# Nanobody variants against a bacterial NUDIX hydrolase

Target, a bacterial NUDIX hydrolase: MGIHDTFRFGAHAMIFNHENQVLLLKRTYGNKGWSLPGGAVDPGETIHQALFRECKEELGIDVMHPILIGIYYHSKINTQAAIFRCEIPEDAKIVLSTEHLDLKWFDLAALSESQRIRAEDALHFQGQVLSRTF

Starting nanobody, numbered sequentially along the chain: DVQLVESGGGLVQAGGSLRLSCAASGFTINDYNMYWGRQAPGKGREWVSGIMARSSITAYAKSVKGRFTISRDNAKNTLYLQMNNLKPEDTALYYCARQVKGRPDDYYWGQGTQVTVSS

Computed backbone of the complex, before any changes:
């Protein structure tokens, strides 16, 4: 792999409620699956800036206290995903964008294997940023 | 014996208000994420609003923001949807739903209550 090779790069919010369920959004496009709030890092942005911008667009709120948990390489889509554990206000009033059909809080056991591993990493985070390949 | 019984629908003129109720039995509504959805004639189901278990966190589809308010009354085990400034586009069968634990695409949901908004 040469120095001109590129990767897609994303920034996503891992948000838990008091029951340790994970906030996922159902997209209107692509595979229409459930995903973390977040999206691609635009040119000229830091991963924190992309996180805040995407979460504001998708949830209508400002996420708080972001902690970078890890950077996860998703090999099938050649994507580096920066995952941040975030908080939202206890009385947040979320407004979905038109890009999403639904919002759910998922039990960890209901997550895909890769999403569950990332959620477990976030719950047990001990201050050292992780890397994994999926 | 999970049951959800919606009521409060009816015919209303544009700009009017309705309050929908969803009486729940067989479970405690505060323990579950609860939702309202709707289905207009000839269209698929649309998610409208949600209220999260044991919290004040609420969520709304953009089309209803500022006009609809979801709430619950734990003493009556009842979910509400206050609908203000109703538009003809809000005409639909409205139903409440409870998520099935461990099965994120499965819901218990009621038969619904019809809301018809005339011009």
């Amino acid at each position: 792999m040469g120095i001109h090779d590129t990767f897609r790069f994303g920034a996503h919010a891992m948000i838990f409620n008091h029951e340790n369920q994970v906030l996922l959004l159902k997209r209107t496009y692509g595979n229409k699956g459930w995903s973390l709030p977040g999206g691609a890092v635009d040119p000229g942005e830091t991963i924190h800036q992309a996180l805040f911008r995407e979460c504001k667009e998708e949830l209508g709120i400002d996420v708080m206290h972001p902690i970078l948990i890890g950077i996860y390489y998703h090999s099938k889509i050649n994507t580096q995903a920066a995952i941040f554990r975030c908080e939202i206000p206890e009385d947040a009033k979320i407004v979905l964008s038109t890009e999403h059909l639904d919002l759910k809080w998922f039990d960890l056991a209901a997550l895909s294997e890769s999403q569950r591993i990332r959620a477990e990493d976030a719950l047990h985070f001990q201050g050292q940023v992780l890397s994994r390949t999926f | 014996d999970v049951q959800l019984v919606e009521s409060g629908g009816g015919l209303v003129q544009a700009g009017g208000s309705l309050r929908l109720s969803c009486a729940a039995s067989g479970f405690t509504i505060n323990d579950y994420n609860m939702y309202w959805g709707r289905q207009a004639p000839g269209k698929g189901r649309e998610w409208v609003s949600g209220i999260m278990a044991r919290s004040s966190i609420t969520a709304y589809a953009k089309s209803v923001k500022g006009r609809f308010t979801i709430s619950r009354d734990n003493a009556k085990n009842t979910l509400y949807l206050q609908m203000n400034n109703l538009k003809p586009e809000d005409t639909a069968l409205y139903y409440c739903a409870r998520q099935v634990k461990g099965r994120p695409d499965d819901y218990y949901w009621g038969q619904g209550t019809q809301v018809t908004v005339s011009s």

All structures and outcomes here come from computation, not from experiment.

## p.Met52Trp and p.Ile57Val

Problem: Is this double mutant predicted to bind more tightly than the starting design?

Solution: No, far less tightly. In the starting CDR2, Met52 rests against target Leu103 and Trp105, and Ile57 against target Ile88. The mutant cannot be placed reliably on the target. Tryptophan may be too bulky, but the two mutations cannot be judged separately. The starting design remains the current lead.

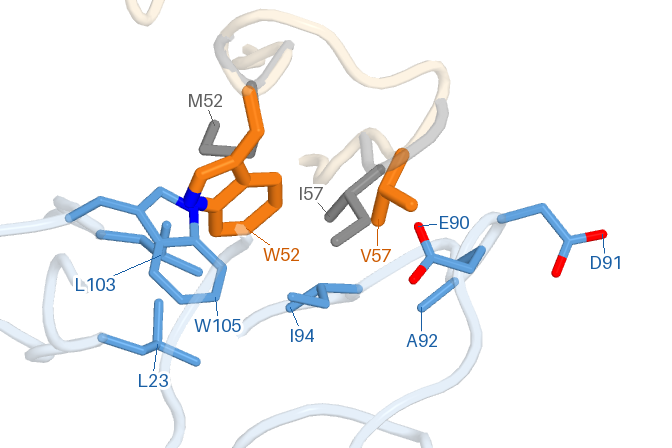
p.Met52Trp and p.Ile57Val laid onto the earlier pose near target Ile94, Leu103 and Trp105, with old side chains gray, new ones orange and target residues blue. These views use one predicted model apiece and draw its polar contacts as dashes; a bond that most other predictions lack is treated as absent in the text.

## p.Met52Phe and p.Ser56Arg

Problem: If these two mutations were made, would predicted binding suffer?

Solution: No, it is predicted to improve. Binder Phe52 keeps methionine's contacts with target Leu103 and Trp105, and Arg56 lies against target Asp91 as serine does. A flat ring may suit the hydrophobic patch, and arginine the acidic loop, but the unchanged partners do not reveal which matters. Both mutations are carried forward.

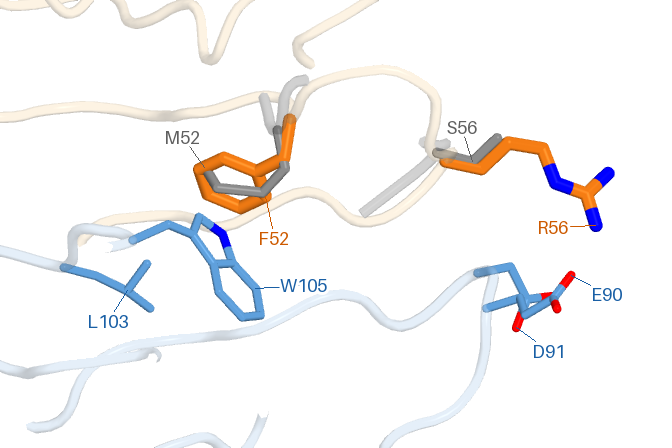
p.Met52Phe and p.Ser56Arg with target Glu90, Asp91, Leu103 and Trp105.

## p.Gln99Asp

Problem: Is the p.Gln99Asp mutant expected to bind less well than the current lead?

Solution: No, it is expected to bind better. In CDR3, Gln99 hydrogen-bonds to the backbone of target Trp105, whereas Asp99 only grazes target Lys104. Among other shifts, binder Tyr35 meets that lysine, Arg56 gains a salt bridge to target Glu90, and Asp105 loses one to target Lys104. A negative charge at 99 plausibly suits the nearby lysine. Asp99 joins the lead.

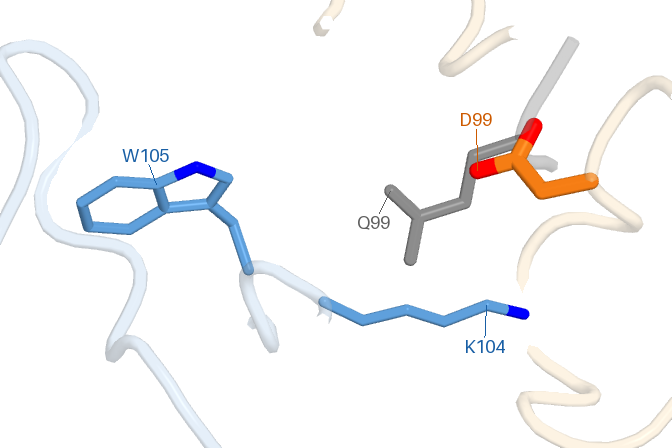
p.Gln99Asp with target Lys104 and Trp105.

## p.Ser55Phe

Problem: Which direction does predicted binding move with p.Ser55Phe?

Solution: Sharply downward. Ser55 in CDR2 hardly reaches target Glu90, while phenylalanine presses against target Asn17, His18 and Glu19. A large hydrophobic ring is probably a poor match for these polar residues, so added contact need not help. Ser55 stays.

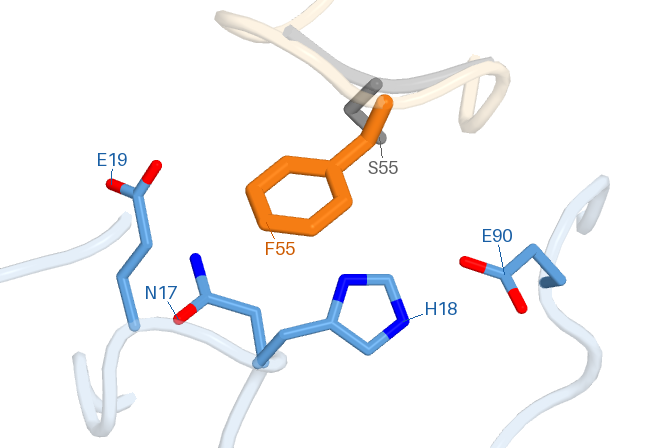
p.Ser55Phe with target Asn17, His18, Glu19 and Glu90.

## p.Phe52Trp and p.Tyr107Phe

Problem: Is this mutant modelled to bind more tightly than the current lead?

Solution: No, much less tightly. Binder Trp52 still meets target Leu103 and Trp105, but binder Trp47 and Ala59 lose that leucine. In CDR3, removing the Tyr107 hydroxyl ends a hydrogen bond to target Asp102, and the ring now only skims target Lys104. Either mutation could be responsible, and neither is kept.

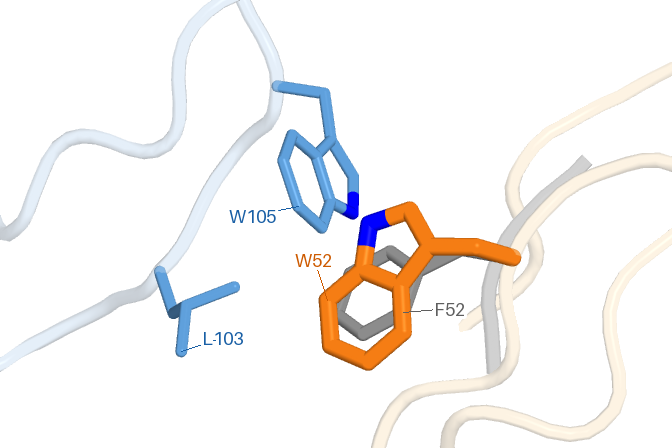
p.Phe52Trp with target Leu103 and Trp105.

## p.Phe52Leu

Problem: If p.Phe52Leu were made, would computed binding suffer?

Solution: No, it would hold about steady. Leucine covers target Leu103 and Trp105 as phenylalanine does, suggesting that this patch does not require an aromatic partner. Binder Tyr35 gains a hydrogen bond to the target Leu103 backbone, while Arg56 loses its salt bridge to target Glu90. The lead keeps Phe52.

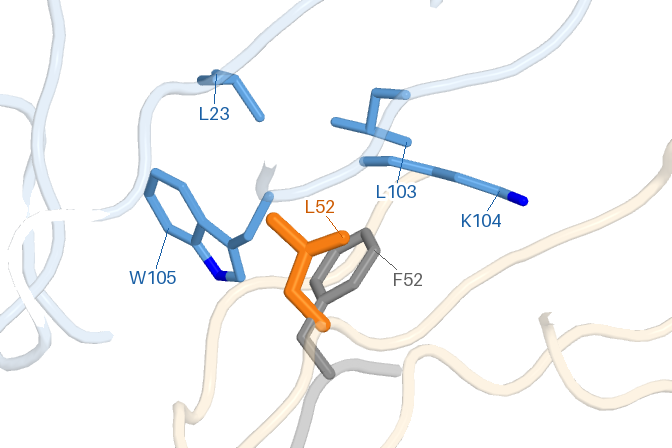
p.Phe52Leu with target Leu23, Leu103, Lys104 and Trp105.

## p.Pro104Asp and p.Asp106Glu

Problem: Is this CDR3 mutant predicted to bind less well than the current lead?

Solution: Yes, less well. Binder Pro104 sits against target Trp34 and Phe106. Aspartate retains the Phe106 contact and a backbone hydrogen bond to target Lys104, but trades Trp34 for target Ala110. Binder residue 106 stays marginal in either form. Proline's rigid, nonpolar ring may suit the aromatic pair better, although its effect is not isolated. Both mutations are dropped.

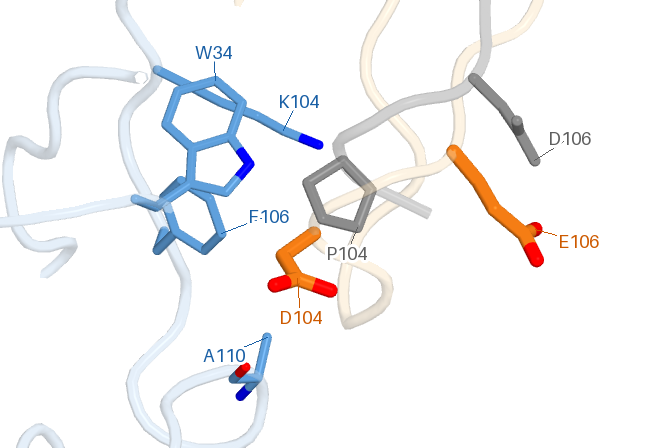
p.Pro104Asp and p.Asp106Glu with target Trp34, Lys104, Phe106 and Ala110.

## p.Tyr107His

Problem: Which way does modelled binding move with p.Tyr107His?

Solution: Nowhere; it stays roughly flat. Binder Tyr107 hydrogen-bonds to target Asp102 and leans on target Lys104, while the smaller histidine scarcely reaches either. Those contacts therefore seem dispensable, at least when a polar ring remains. Tyr107 is retained.

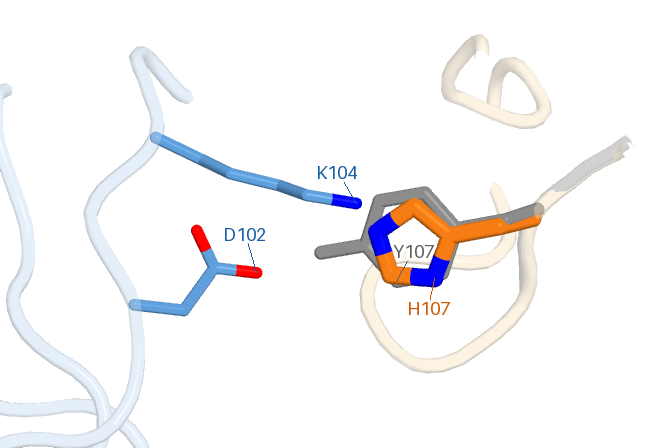
p.Tyr107His with target Asp102 and Lys104.

## p.Ala53Pro

Problem: Is the p.Ala53Pro mutant predicted to bind more tightly than the current lead?

Solution: Yes, more tightly. Ala53 in CDR2 has no lasting target contact, and proline only brushes target Gln21. However, binder Asn33 now meets target Lys104 and hydrogen-bonds to the target Trp105 backbone, and binder Tyr35 bonds to the target Leu103 backbone. Binder Trp47 and Ala59 lose that leucine. Proline may act indirectly, stiffening CDR2 so that CDR1 settles against the target strand. Pro53 is carried forward.

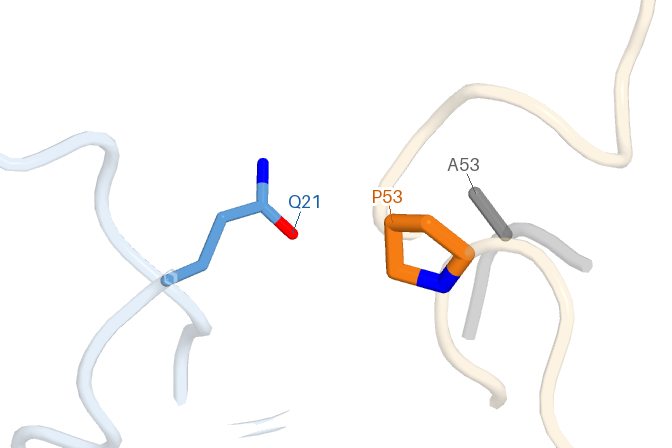
p.Ala53Pro with target Gln21.

## p.Asp99Asn

Problem: If p.Asp99Asn were made, would predicted binding suffer?

Solution: Yes, it would suffer. Both side chains lie against target Lys104, but in the mutant, binder Asn33 loses that lysine and its hydrogen bond to the target Trp105 backbone. Asparagine has nearly aspartate's shape without its charge. Since neutral glutamine also ranks below aspartate, the charge probably matters. Asp99 stays.

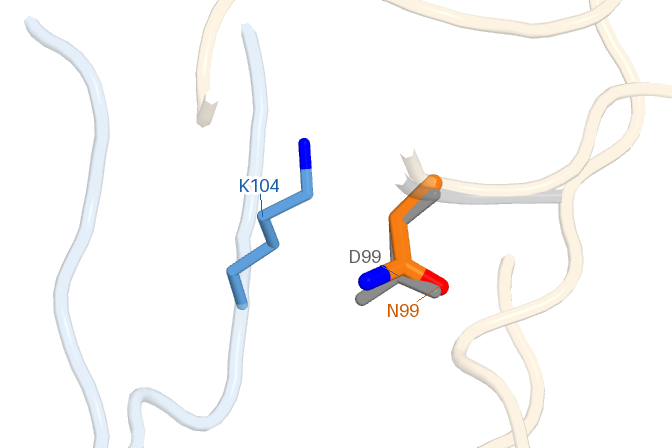
p.Asp99Asn with target Lys104.

## p.Phe52Arg and p.Thr58Ser

Problem: Is this CDR2 mutant expected to bind less well than the current lead?

Solution: Yes, far less well. In the lead, Phe52 covers target Leu103 and Trp105, and the Thr58 backbone pairs with target Ala92 and Ile94. No dependable complex emerges for the mutant, so its contacts are unknown. A charge on the hydrophobic patch is a plausible cause, though serine may contribute. Neither mutation is adopted.

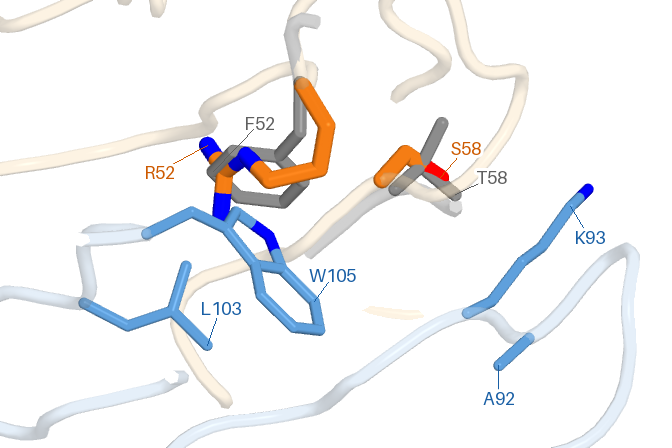
p.Phe52Arg and p.Thr58Ser with target Ala92, Lys93, Leu103 and Trp105.

## p.Thr58Glu and p.Asp105Leu

Problem: Which direction does computed binding move with this pair?

Solution: Steeply downward. Binder Glu58 preserves the backbone hydrogen bonds to target Ala92 and Ile94. In CDR3, Asp105 forms a salt bridge with target Lys26 and a hydrogen bond with target Trp34, whereas leucine merely rests on Trp34. Losing these polar links may be costly, but glutamate may also support a strand less well than threonine. The lead is unchanged.

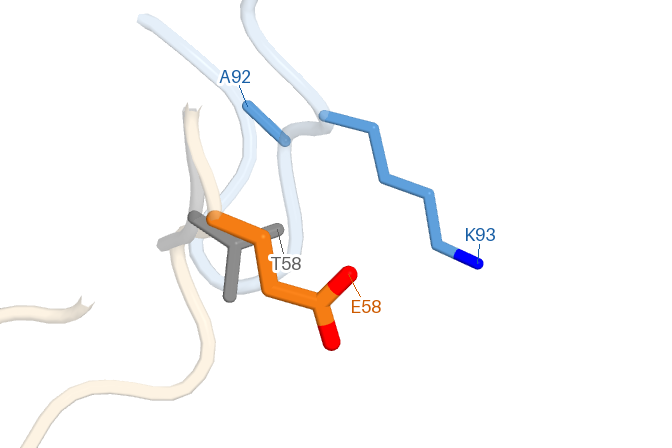
p.Thr58Glu with target Ala92 and Lys93.

## p.Arg56Asp

Problem: Is the p.Arg56Asp mutant predicted to bind more tightly than the current lead?

Solution: No, about as tightly. Reversing this CDR2 charge removes the salt bridge to target Glu90, while contact with target Asp91 persists. The bridge apparently adds little, perhaps because water competes for both partners. Arg56 remains.

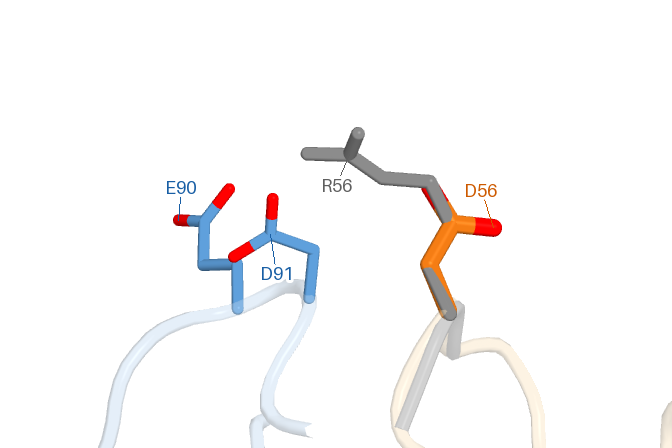
p.Arg56Asp with target Glu90 and Asp91.

## p.Phe52Met and p.Asp105Ser

Problem: If both mutations were made, would modelled binding suffer?

Solution: Yes, severely. Binder Met52 keeps target Trp105 but loses target Leu103. Binder Ser105 makes neither aspartate's salt bridge to target Lys26 nor its hydrogen bond to target Trp34. Another large drop accompanying the loss of Asp105 suggests that it matters, although each time a second mutation clouds the result. Both are set aside.

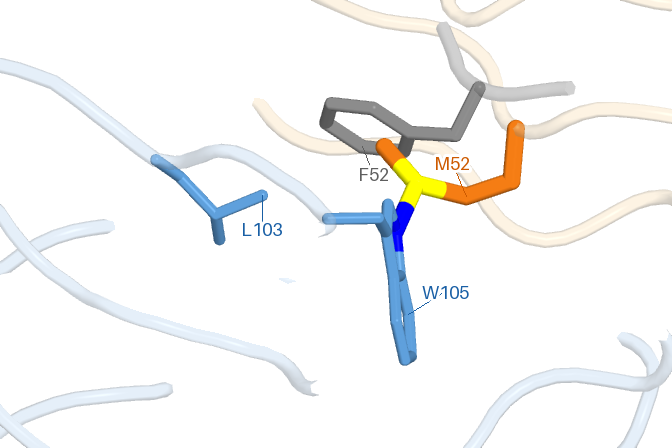
p.Phe52Met with target Leu103 and Trp105.

## p.Tyr35Asn

Problem: Is the p.Tyr35Asn mutant predicted to bind less well than the current lead?

Solution: Yes, less well. Tyr35 in CDR1 hydrogen-bonds to the target Leu103 backbone. Asparagine appears too short to do so and only grazes target Asp102. Binder Asn33 and Asp99 also come away from target Lys104, and new packing elsewhere seems not to compensate. Tyr35 stays.

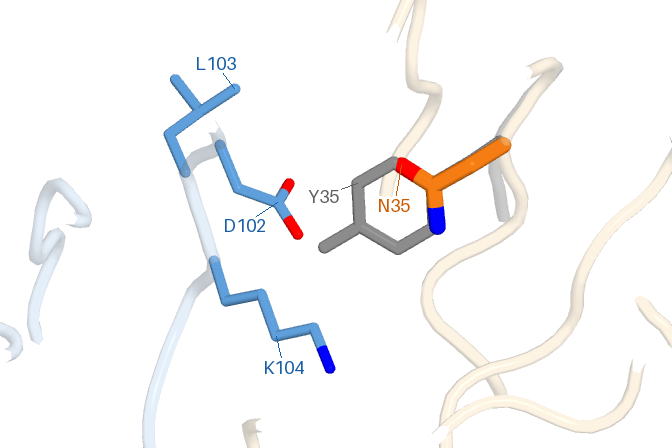
p.Tyr35Asn with target Asp102, Leu103 and Lys104.

## p.Asn33Trp

Problem: Which way does predicted binding move with p.Asn33Trp?

Solution: Far downward. Asn33 in CDR1 touches target Lys104 and hydrogen-bonds to the target Trp105 backbone. Tryptophan lies on target Leu103 and Lys104 without that bond, while binder Trp47 and Arg54 lose their packing against target Asp102 and Glu19, respectively. The large ring probably unsettles the surrounding fit. Asn33 is retained.

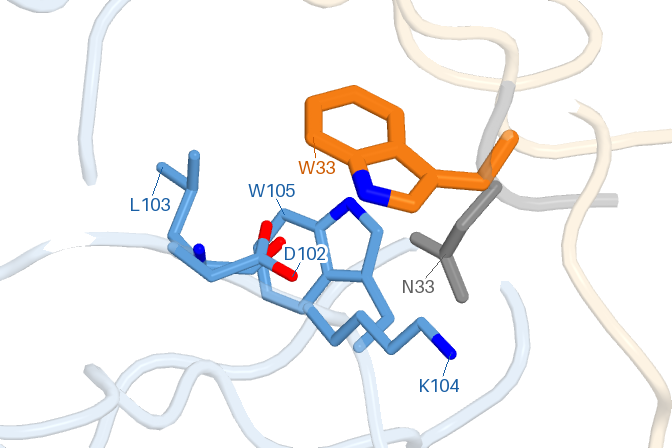
p.Asn33Trp with target Asp102, Leu103, Lys104 and Trp105.

## p.Tyr35Asp and p.Thr58Leu

Problem: Is this mutant expected to bind more tightly than the current lead?

Solution: No, far less tightly. In the lead, Tyr35 bonds to the target backbone at Leu103, and Thr58 at Ala92 and Ile94. The mutant's placement is too uncertain for contacts to explain the drop. Aspartate, like asparagine, may lack tyrosine's reach, but leucine's share is unknown. Neither mutation is kept.

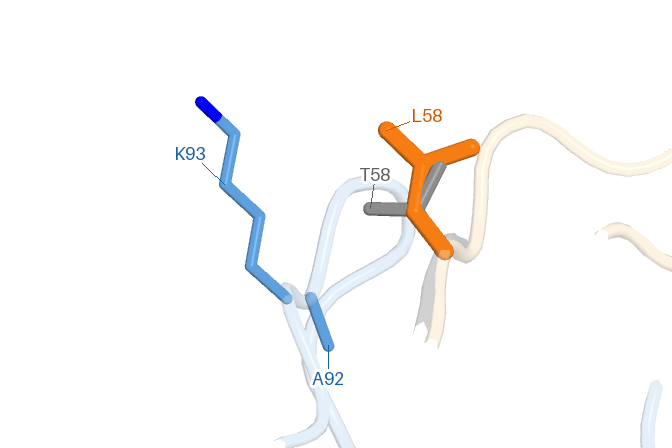
p.Thr58Leu with target Ala92 and Lys93.

## p.Met52Phe, p.Ala53Pro, p.Ser56Arg and p.Gln99Asp together

The best design of the series carries these four mutations. It is predicted to bind far better than the start, and its interface is modelled with confidence.

Its sequence: DVQLVESGGGLVQAGGSLRLSCAASGFTINDYNMYWGRQAPGKGREWVSGIFPRSRITAYAKSVKGRFTISRDNAKNTLYLQMNNLKPEDTALYYCARDVKGRPDDYYWGQGTQVTVSS

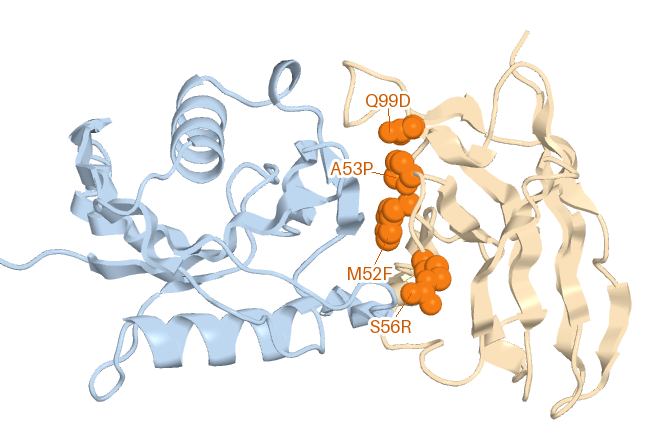
The whole final complex, with the target pale blue, the binder pale orange and the side chains that differ from the start as orange spheres.

The predictions favor a binder that engages two target strands. Binder Thr58 and Tyr60 pair backbone to backbone with target Ala92, Ile94 and Leu96, with framework Trp47 against target Leu96 and Asp102. Along target Leu103 to Trp105, the favored binder residues are a small polar Asn33 and a long Tyr35 for hydrogen bonds to the backbone, a hydrophobic phenylalanine or leucine at 52, and a negative Asp99 beside target Lys104. Proline at binder position 53 appears to support this arrangement.

In CDR3, the paired mutations point less firmly to keeping Pro104 against target Trp34 and Phe106, and Asp105 against target Lys26 and Trp34. Binder position 56 tolerates either charge, and 107 accepts histidine.

The predictions disfavor bulky rings at binder positions 33 and 55, a short side chain at 35 and a neutral amide at 99. Tryptophan and arginine at 52 also look best avoided, though they appear only in double mutants.